# Shaping a minibinder against an ASCH domain

A tryptophan on a β-strand marks this site on an ASCH domain-containing protein from Bacilli. Around it lie acidic loops and helices bearing aromatic side chains. A 77-residue helical minibinder was modelled against this surface. All structures and effects described here were computed rather than measured, and remain unverified predictions.

Target sequence: METKIKQFWDDFAAEHGLVNVSEPEAWSFGTDADTLAQLVKQGIKTATTSGFELYAFDNDPLPKVGEYNIILDSQNEPVCVTKTKVVEVLPFKYISAEHAYHEGEGDRSYDYWHQVHVDFFTKEYASYNATFTPESKCVCEVFELVE

Starting binder: NEEIRRELEELEEEFASSSPEIVEKFKDQYIMARGIALNALENPGDEEAAEIALLSLDRAREKMQKAALGLSTIDRI

The two are predicted to dock like this:
């Protein structure tokens, strides 16, 4: 983990009394990284979605309940820390309007959320020589801001 | 085709300079991106193949760069 991010985590963990916790994941959102990071920091965005098949392709484990995440901005500067509360895998077409609302994007409507995610995943899956469809499984995470 | 060749060269440089751990993690994605790029170069005029090639090359390089920084490579939105 990059030195500035590692130092941020060491300081954060010490300040919050986090002892013997798993190492956090550090990442920025795949689109509008600055905007979405601020939505998380403001408590508006408490959920996120990723493509399930991509974890196997990248040889990455799925996210797990109880993991800490360092949310980065577009310059890879730490913005805030979250803790994963829920991980659910389901087809894209079954993701609820409630989940879409908690992703906090745009007007928080399902229609806005749906179009943004179709556009994003269509391009992302194409980069893997794969096709995103309404049947494609997604990883839906709910998280809480660690204050 | 010039852009595809340039992006393929950049990916090859990223792969060659990466640690053994990153190489092992992303070798299959590198092989896939290279194959997609080579197919696009063998089929000039196929605009969809060229678009997919550029997306695949850029994504593979970006993931290796993120992994080198200790960052997660799966995009959340």

The binder's second and third helices leaned against the target, while its C-terminal tail formed backbone hydrogen bonds with target A26, G30 and T49. Every change below was made in the binder, and each mutant was compared with the parent sequence, the best design at that point.

## The tail and its flanking helices

The predicted effect of S56G with R76L was a reduction in binding. In the tail, R76 had lain against target W27, F29 and T48 and formed a salt bridge with E141. Leucine kept the backbone hydrogen bond to G30 but could not pair with the acid. In the third helix, glycine gave up serine's hydrogen bond to target S127. Either loss may have mattered.

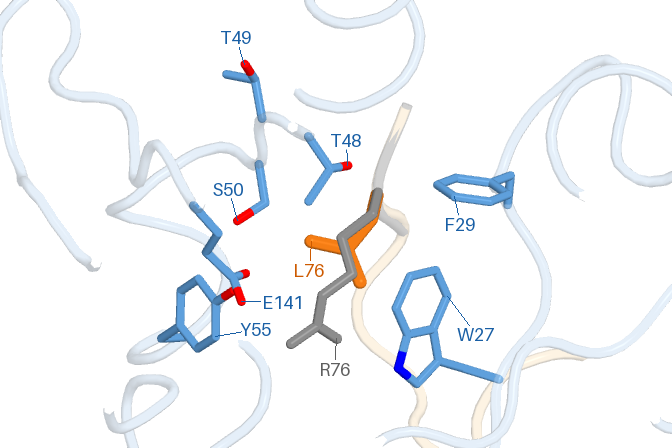
Binder R76L near target W27, F29, T48 and E141, with the old side chain gray, the new one orange and target residues blue. These views use one predicted model apiece and draw its polar contacts as dashes; the text counts only contacts that most of the models share.

In the model, R59S with S72Y appeared to leave the binder worse at binding. No reliable pose emerged, so the new contacts could not be read. Serine removed the charge that had paired R59 with target E124, while tyrosine added bulk where S72 had met target A26 and W27.

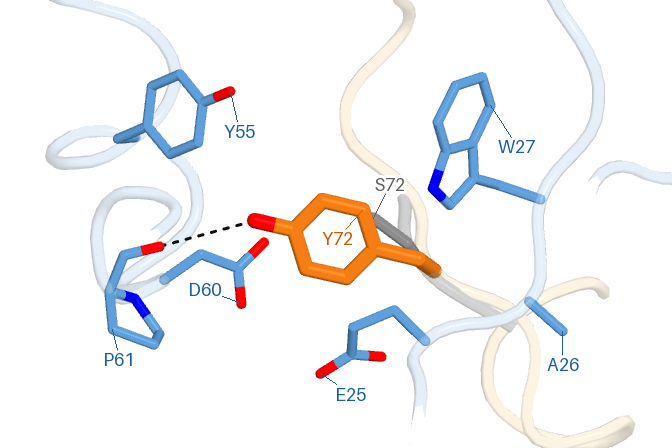
Binder S72Y near target E25, A26, W27 and D60.

With K25E and I36Y installed, the binder was predicted to be inferior. Its placement was again uncertain. In the second helix, K25 had formed a salt bridge with target D60, and I36 had touched N129. Glutamate would bring a negative charge toward an acidic loop, a plausible but untested cause.

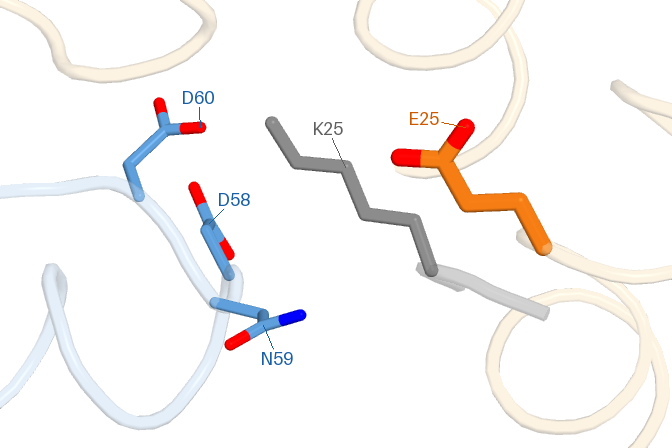
Binder K25E beside target D58, N59 and D60.

In the modelled complex, S56A with S72R enhanced affinity. Arginine preserved the backbone bond to target A26, formed salt bridges with E25 and D60, and hydrogen-bonded to the backbone of P61. Its long, positive side chain seemed well suited to acids that serine had not reached. Alanine still touched target S127, though without a hydrogen bond. Both changes entered the parent sequence.

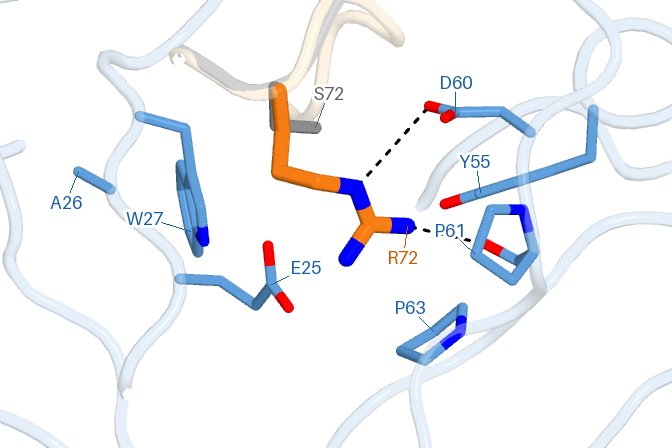
Binder S72R among target E25, W27, D60 and P61.

With K25Y and K63Q, computed binding came out weaker than for the parent sequence. The lysines had paired with target D60 and D58, respectively. Tyrosine bonded to the backbone of D58 and N59, and glutamine to D58 and Y128, but these neutral contacts may not have repaid the loss of both salt bridges.

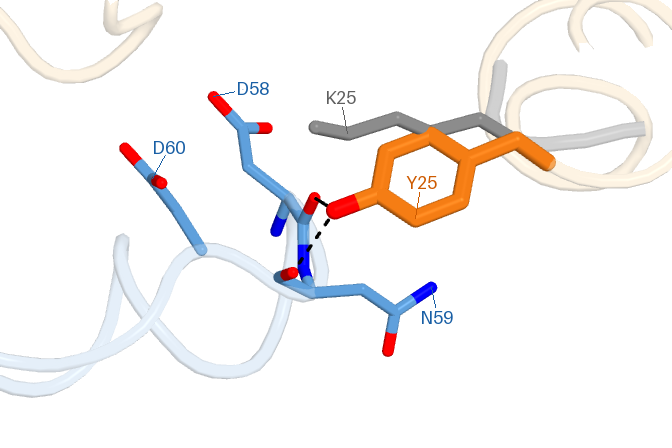
Binder K25Y beside target D58, N59 and D60.

## The tail's hydrophobic and charged contacts

The combined effect of E51Q, I52V, I74L and R76Y was a drop in predicted binding. Glutamine lost the salt bridge to target K123, valine only grazed A126, and leucine kept L54 and Y55 but left D58. Tyrosine hydrogen-bonded to target Y55 while surrendering the salt bridge to E141. No single loss could be blamed.

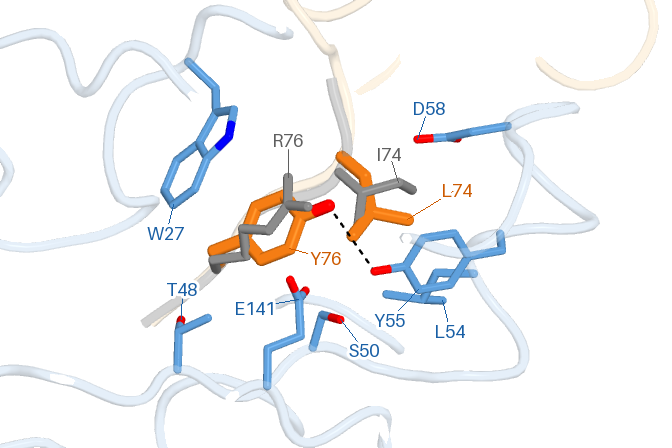
Binder R76Y and I74L near target W27, L54, Y55 and E141.

L71Y with I74L appeared to make the modelled binder worse. Binder L71 had rested against target A26 and L72. Tyrosine kept those neighbours and added E2, I5 and N76, while leucine at 74 retained isoleucine's partners. The contacts did not explain the decline.

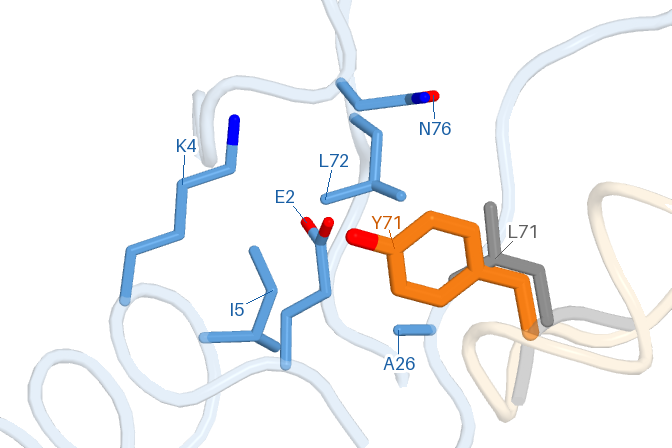
Binder L71Y among target E2, I5, A26, L72 and N76.

Carrying L71V and R72E, the binder was expected to be far inferior. The model could not place it with confidence. Valine shortened a hydrophobic contact, and in the parent's pose glutamate would have faced target E25 and D60, probably replacing attraction with repulsion.

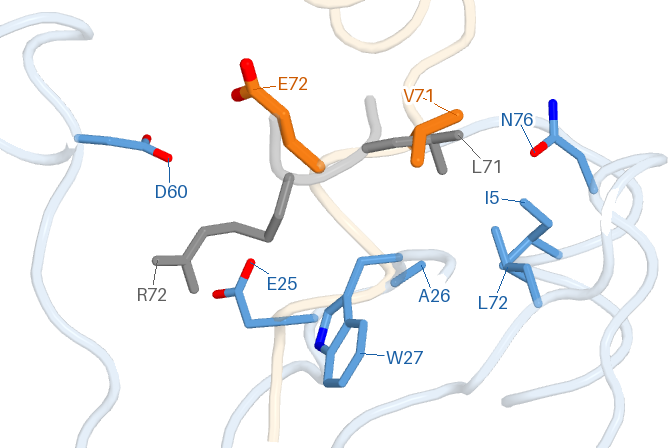
Binder R72E and L71V, laid onto the earlier pose, near target E25, A26, D60 and L72.

The mutant combining L55N, A56Q, R72E and R76H was roughly neutral for predicted affinity. It adopted a different pose, however: binder positions 55, 72 and 76 had no lasting contacts, and Q56 bonded to target E88, outside the original site. The result therefore said little about tolerance at the original interface, and the parent sequence was kept.

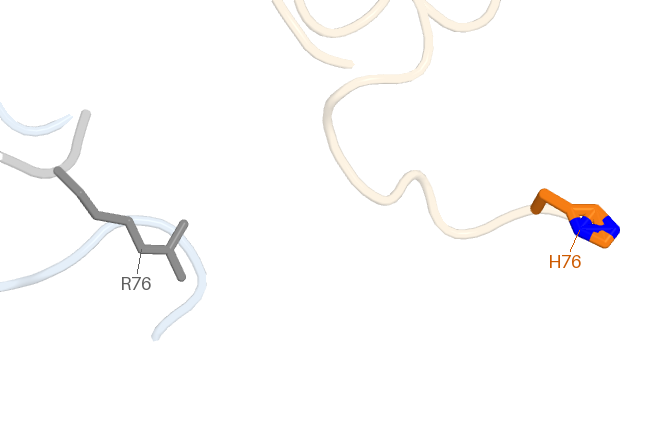
Binder R76H, with the old binder laid onto the new pose and no target residue close enough to draw.

With R59Q, L69H, D75I and R76K, modelled binding was weaker. Lysine preserved the salt bridge to target E141 but lost F29, and histidine kept the backbone bond to E2. Isoleucine removed a negative charge near target E124, while glutamine gave up the salt bridge to that same acid. Any relief of repulsion was apparently outweighed.

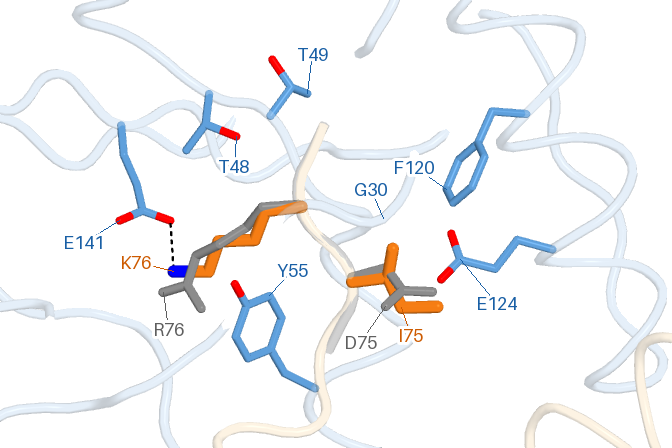
Binder R76K and D75I near target G30, F120, E124 and E141.

The computed effect of R72Q with I74K was a reduction in binding. Glutamine retained only the backbone bond to target A26. Lysine picked up the salt bridge to E25 but abandoned target L54 and Y55, so the mutant probably lost both charge pairing and hydrophobic cover.

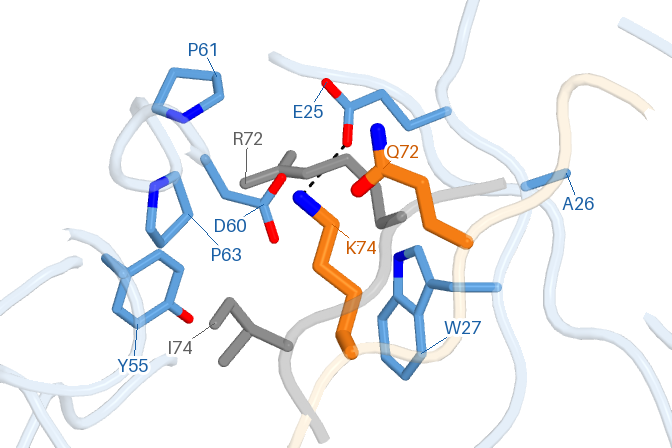
Binder R72Q and I74K near target E25, A26, Y55 and D60.

## Around the target's acidic loop

In the model, Q29T with M32L left the binder better at binding. Both positions lay in the second helix. Leucine kept methionine's contacts with target Y128 and N129 and added F57, a suitable aromatic partner for a hydrophobic side chain. Threonine only brushed target F57 and D58, to which glutamine had hydrogen-bonded. The pair was carried forward, although neither change could be credited alone.

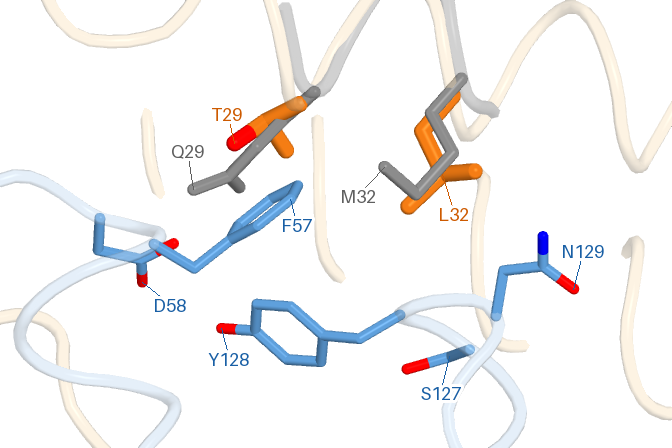
Binder M32L and Q29T near target F57, D58, Y128 and N129.

With A56S, R72Q, T73V and I74P installed, the predicted binder was far inferior. Serine regained its bond to target S127, valine met D58 and D60, and proline kept isoleucine's neighbours. However, glutamine lost the salt bridge to target E25, and the terminal binder residue, I77, lost its backbone bond to K45. These losses only partly explained so large a fall.

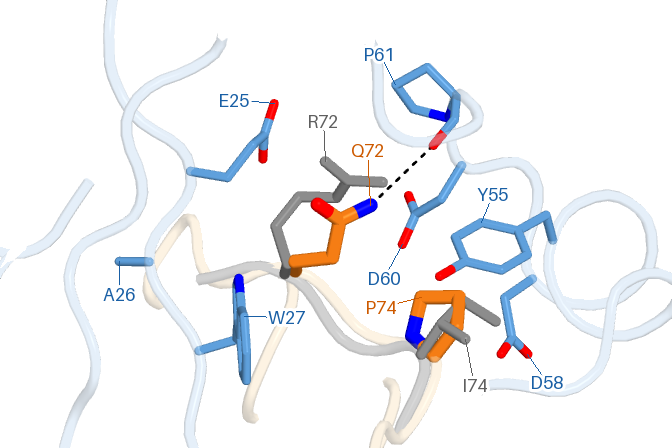
Binder R72Q and I74P near target E25, W27, Y55, D58 and D60.

Together, G35S, T73P, I74A and D75Y enhanced affinity in the modelled complex. The tail rearranged: Y75 took over the site of I74 against target L54 and Y55 and hydrogen-bonded to D58 and D60, while A74 lay loosely near G30 and F120. Tyrosine plausibly suited this mixed surface, offering a ring to the nonpolar residues and a hydroxyl to the acids. The repulsion between binder D75 and target E124 also disappeared. P73 touched the target lightly, and S35 made no steady contact. All four changes joined the parent sequence.

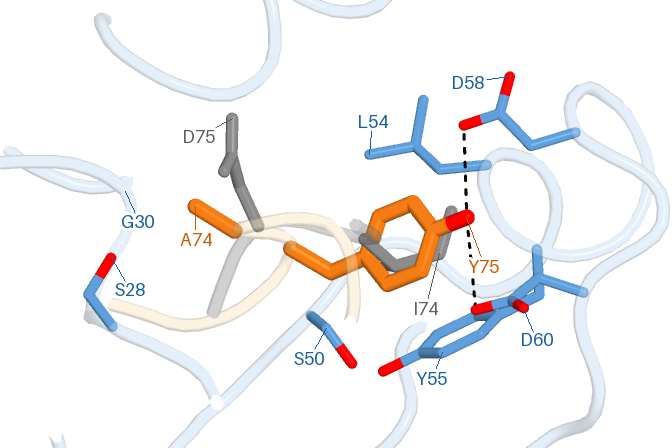
Binder D75Y and I74A near target G30, L54, Y55, D58 and D60.

With K25Q and E51D, predicted binding came out stronger. Glutamine exchanged the salt bridge to target D60 for a hydrogen bond and also bonded to the backbone of D58, suggesting that a well-placed amide could serve this loop without a charge. Position 51 went from slight contact with target K123 to none that lasted. Both changes were retained.

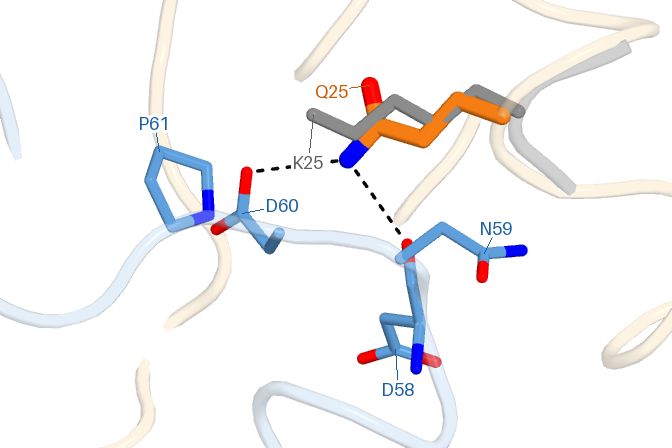
Binder K25Q beside target D58, N59 and D60.

The effect of Q25R with A56F was a large reduction in computed binding. Arginine restored the salt bridge to target D60 but lost glutamine's hydrogen bonds. Phenylalanine spread across target A126 to N129, while binder T29 lost its bonds to F57 and D58 and binder L32 left Y128. The bulky ring may have displaced the second helix.

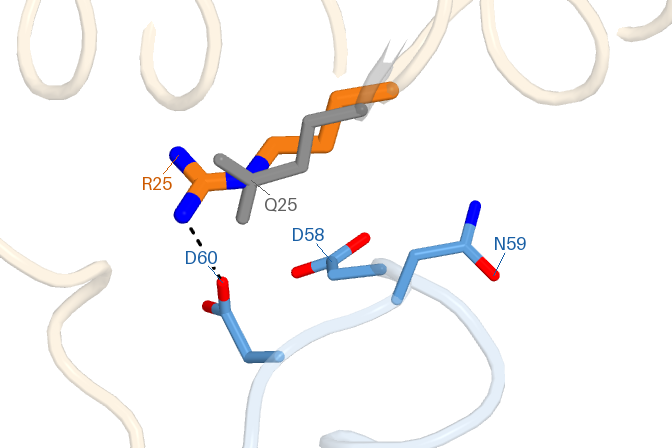
Binder Q25R beside target D58, N59 and D60.

T29A, I36M, A74S and Y75R together appeared to worsen binding in the model. Alanine lost the hydrogen bonds that T29 by then made to target F57 and D58, and methionine shifted from N129 to S127. Serine bonded to target S28, and arginine formed salt bridges with D58 and D60. These new polar contacts apparently did not offset the loss of threonine's bonds and tyrosine's ring.

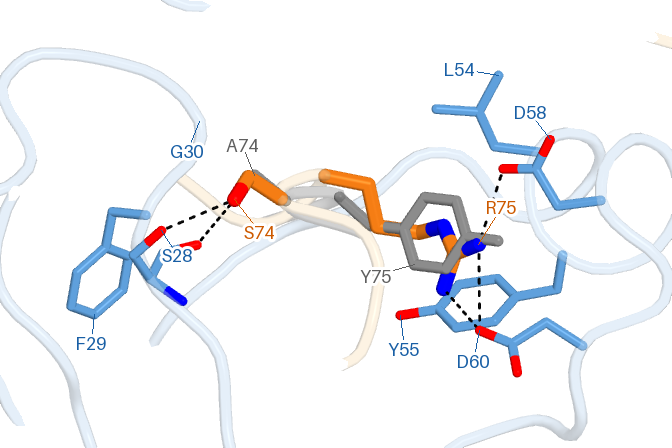
Binder Y75R and A74S near target S28, L54, Y55, D58 and D60.

## The strand around the tryptophan

With A74L and R76Y installed, the binder was predicted to be far inferior. Leucine touched target G30, and binder K66 lost its hydrogen bond to S28, perhaps through crowding. Tyrosine lay against target W27 and F29 and bonded to Y55 and E141, but could not reproduce arginine's salt bridge.

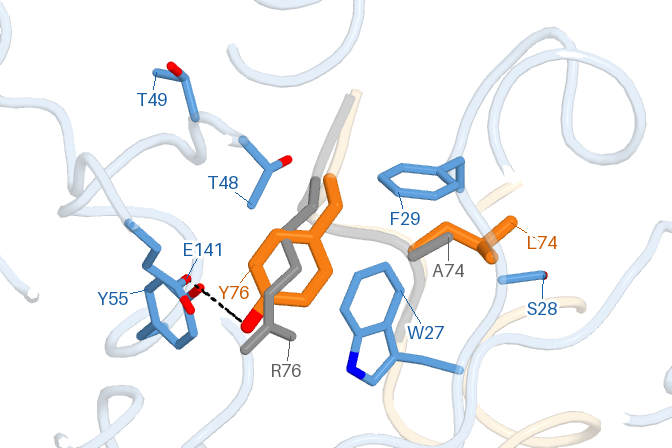
Binder R76Y and A74L near target W27, S28, F29, Y55 and E141.

In the modelled complex, T29V with R72N sharply reduced affinity. Valine, similar to threonine in shape but lacking its hydroxyl, kept target Y128 and lost the bonds to F57 and D58. Asparagine bonded to target E25 and A26 but no longer reached D60 or P61. Both changes thus withdrew polar contacts from the region of the acidic loop, a likely source of the decline.

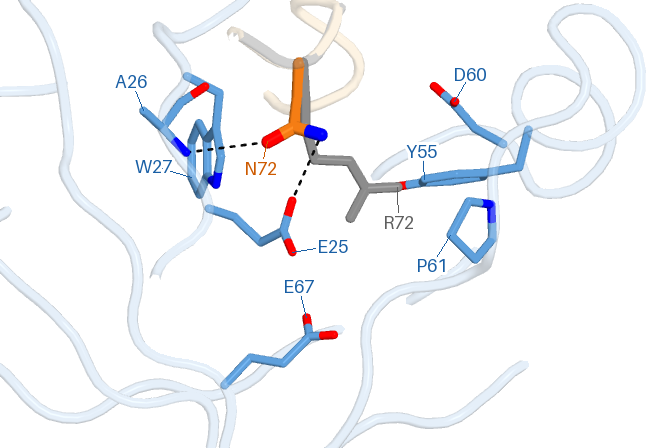
Binder R72N near target E25, A26, W27, D60 and P61.

## What the target wants

The best design was the parent sequence established by K25Q and E51D. It was predicted to bind far better than the starting binder, with a confidently modelled interface.

Final binder: NEEIRRELEELEEEFASSSPEIVEQFKDTYILARSIALNALENPGDEEAADIALLALDRAREKMQKAALGLRPAYRI

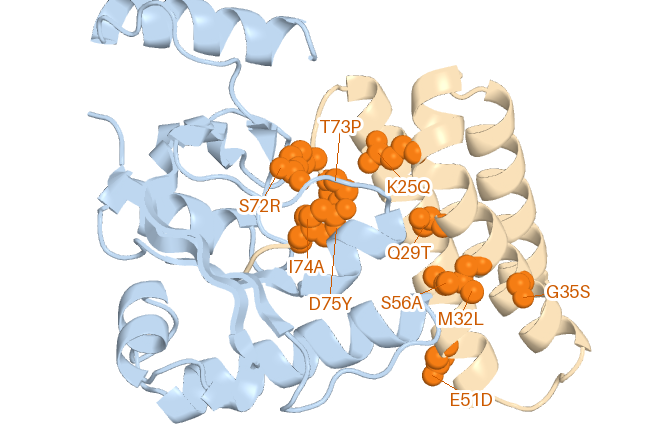
The final complex, with the target pale blue, the binder pale orange and side chains that differ from the start shown as orange spheres.

The predictions favored a tail held by backbone hydrogen bonds to target A26, G30 and T49. Along it, they favored leucine at binder position 71, arginine at 72 to reach target D60 and P61, and arginine at 76 to lie against W27 and pair with E141. A small residue at 74 accompanied a tyrosine at 75 that covered target L54 and Y55 and bonded to D58 and D60. The terminal I77, never varied, rested against target H117 and F120.

In the helices, the favored binder offered the target's acidic loop hydrogen bonds from Q25 and T29 and a salt bridge from K63. Binder L32 met target Y128, a small A56 sat against S127, and R59 paired with E124.

Within this pose, the predictions argued against acids at binder positions 25 and 72, bulk at 56, loss of the hydroxyl at 29, and replacement of either tail arginine. Because changes were always made in groups, these preferences remained inferences. Additional contacts alone did not guarantee better predicted binding.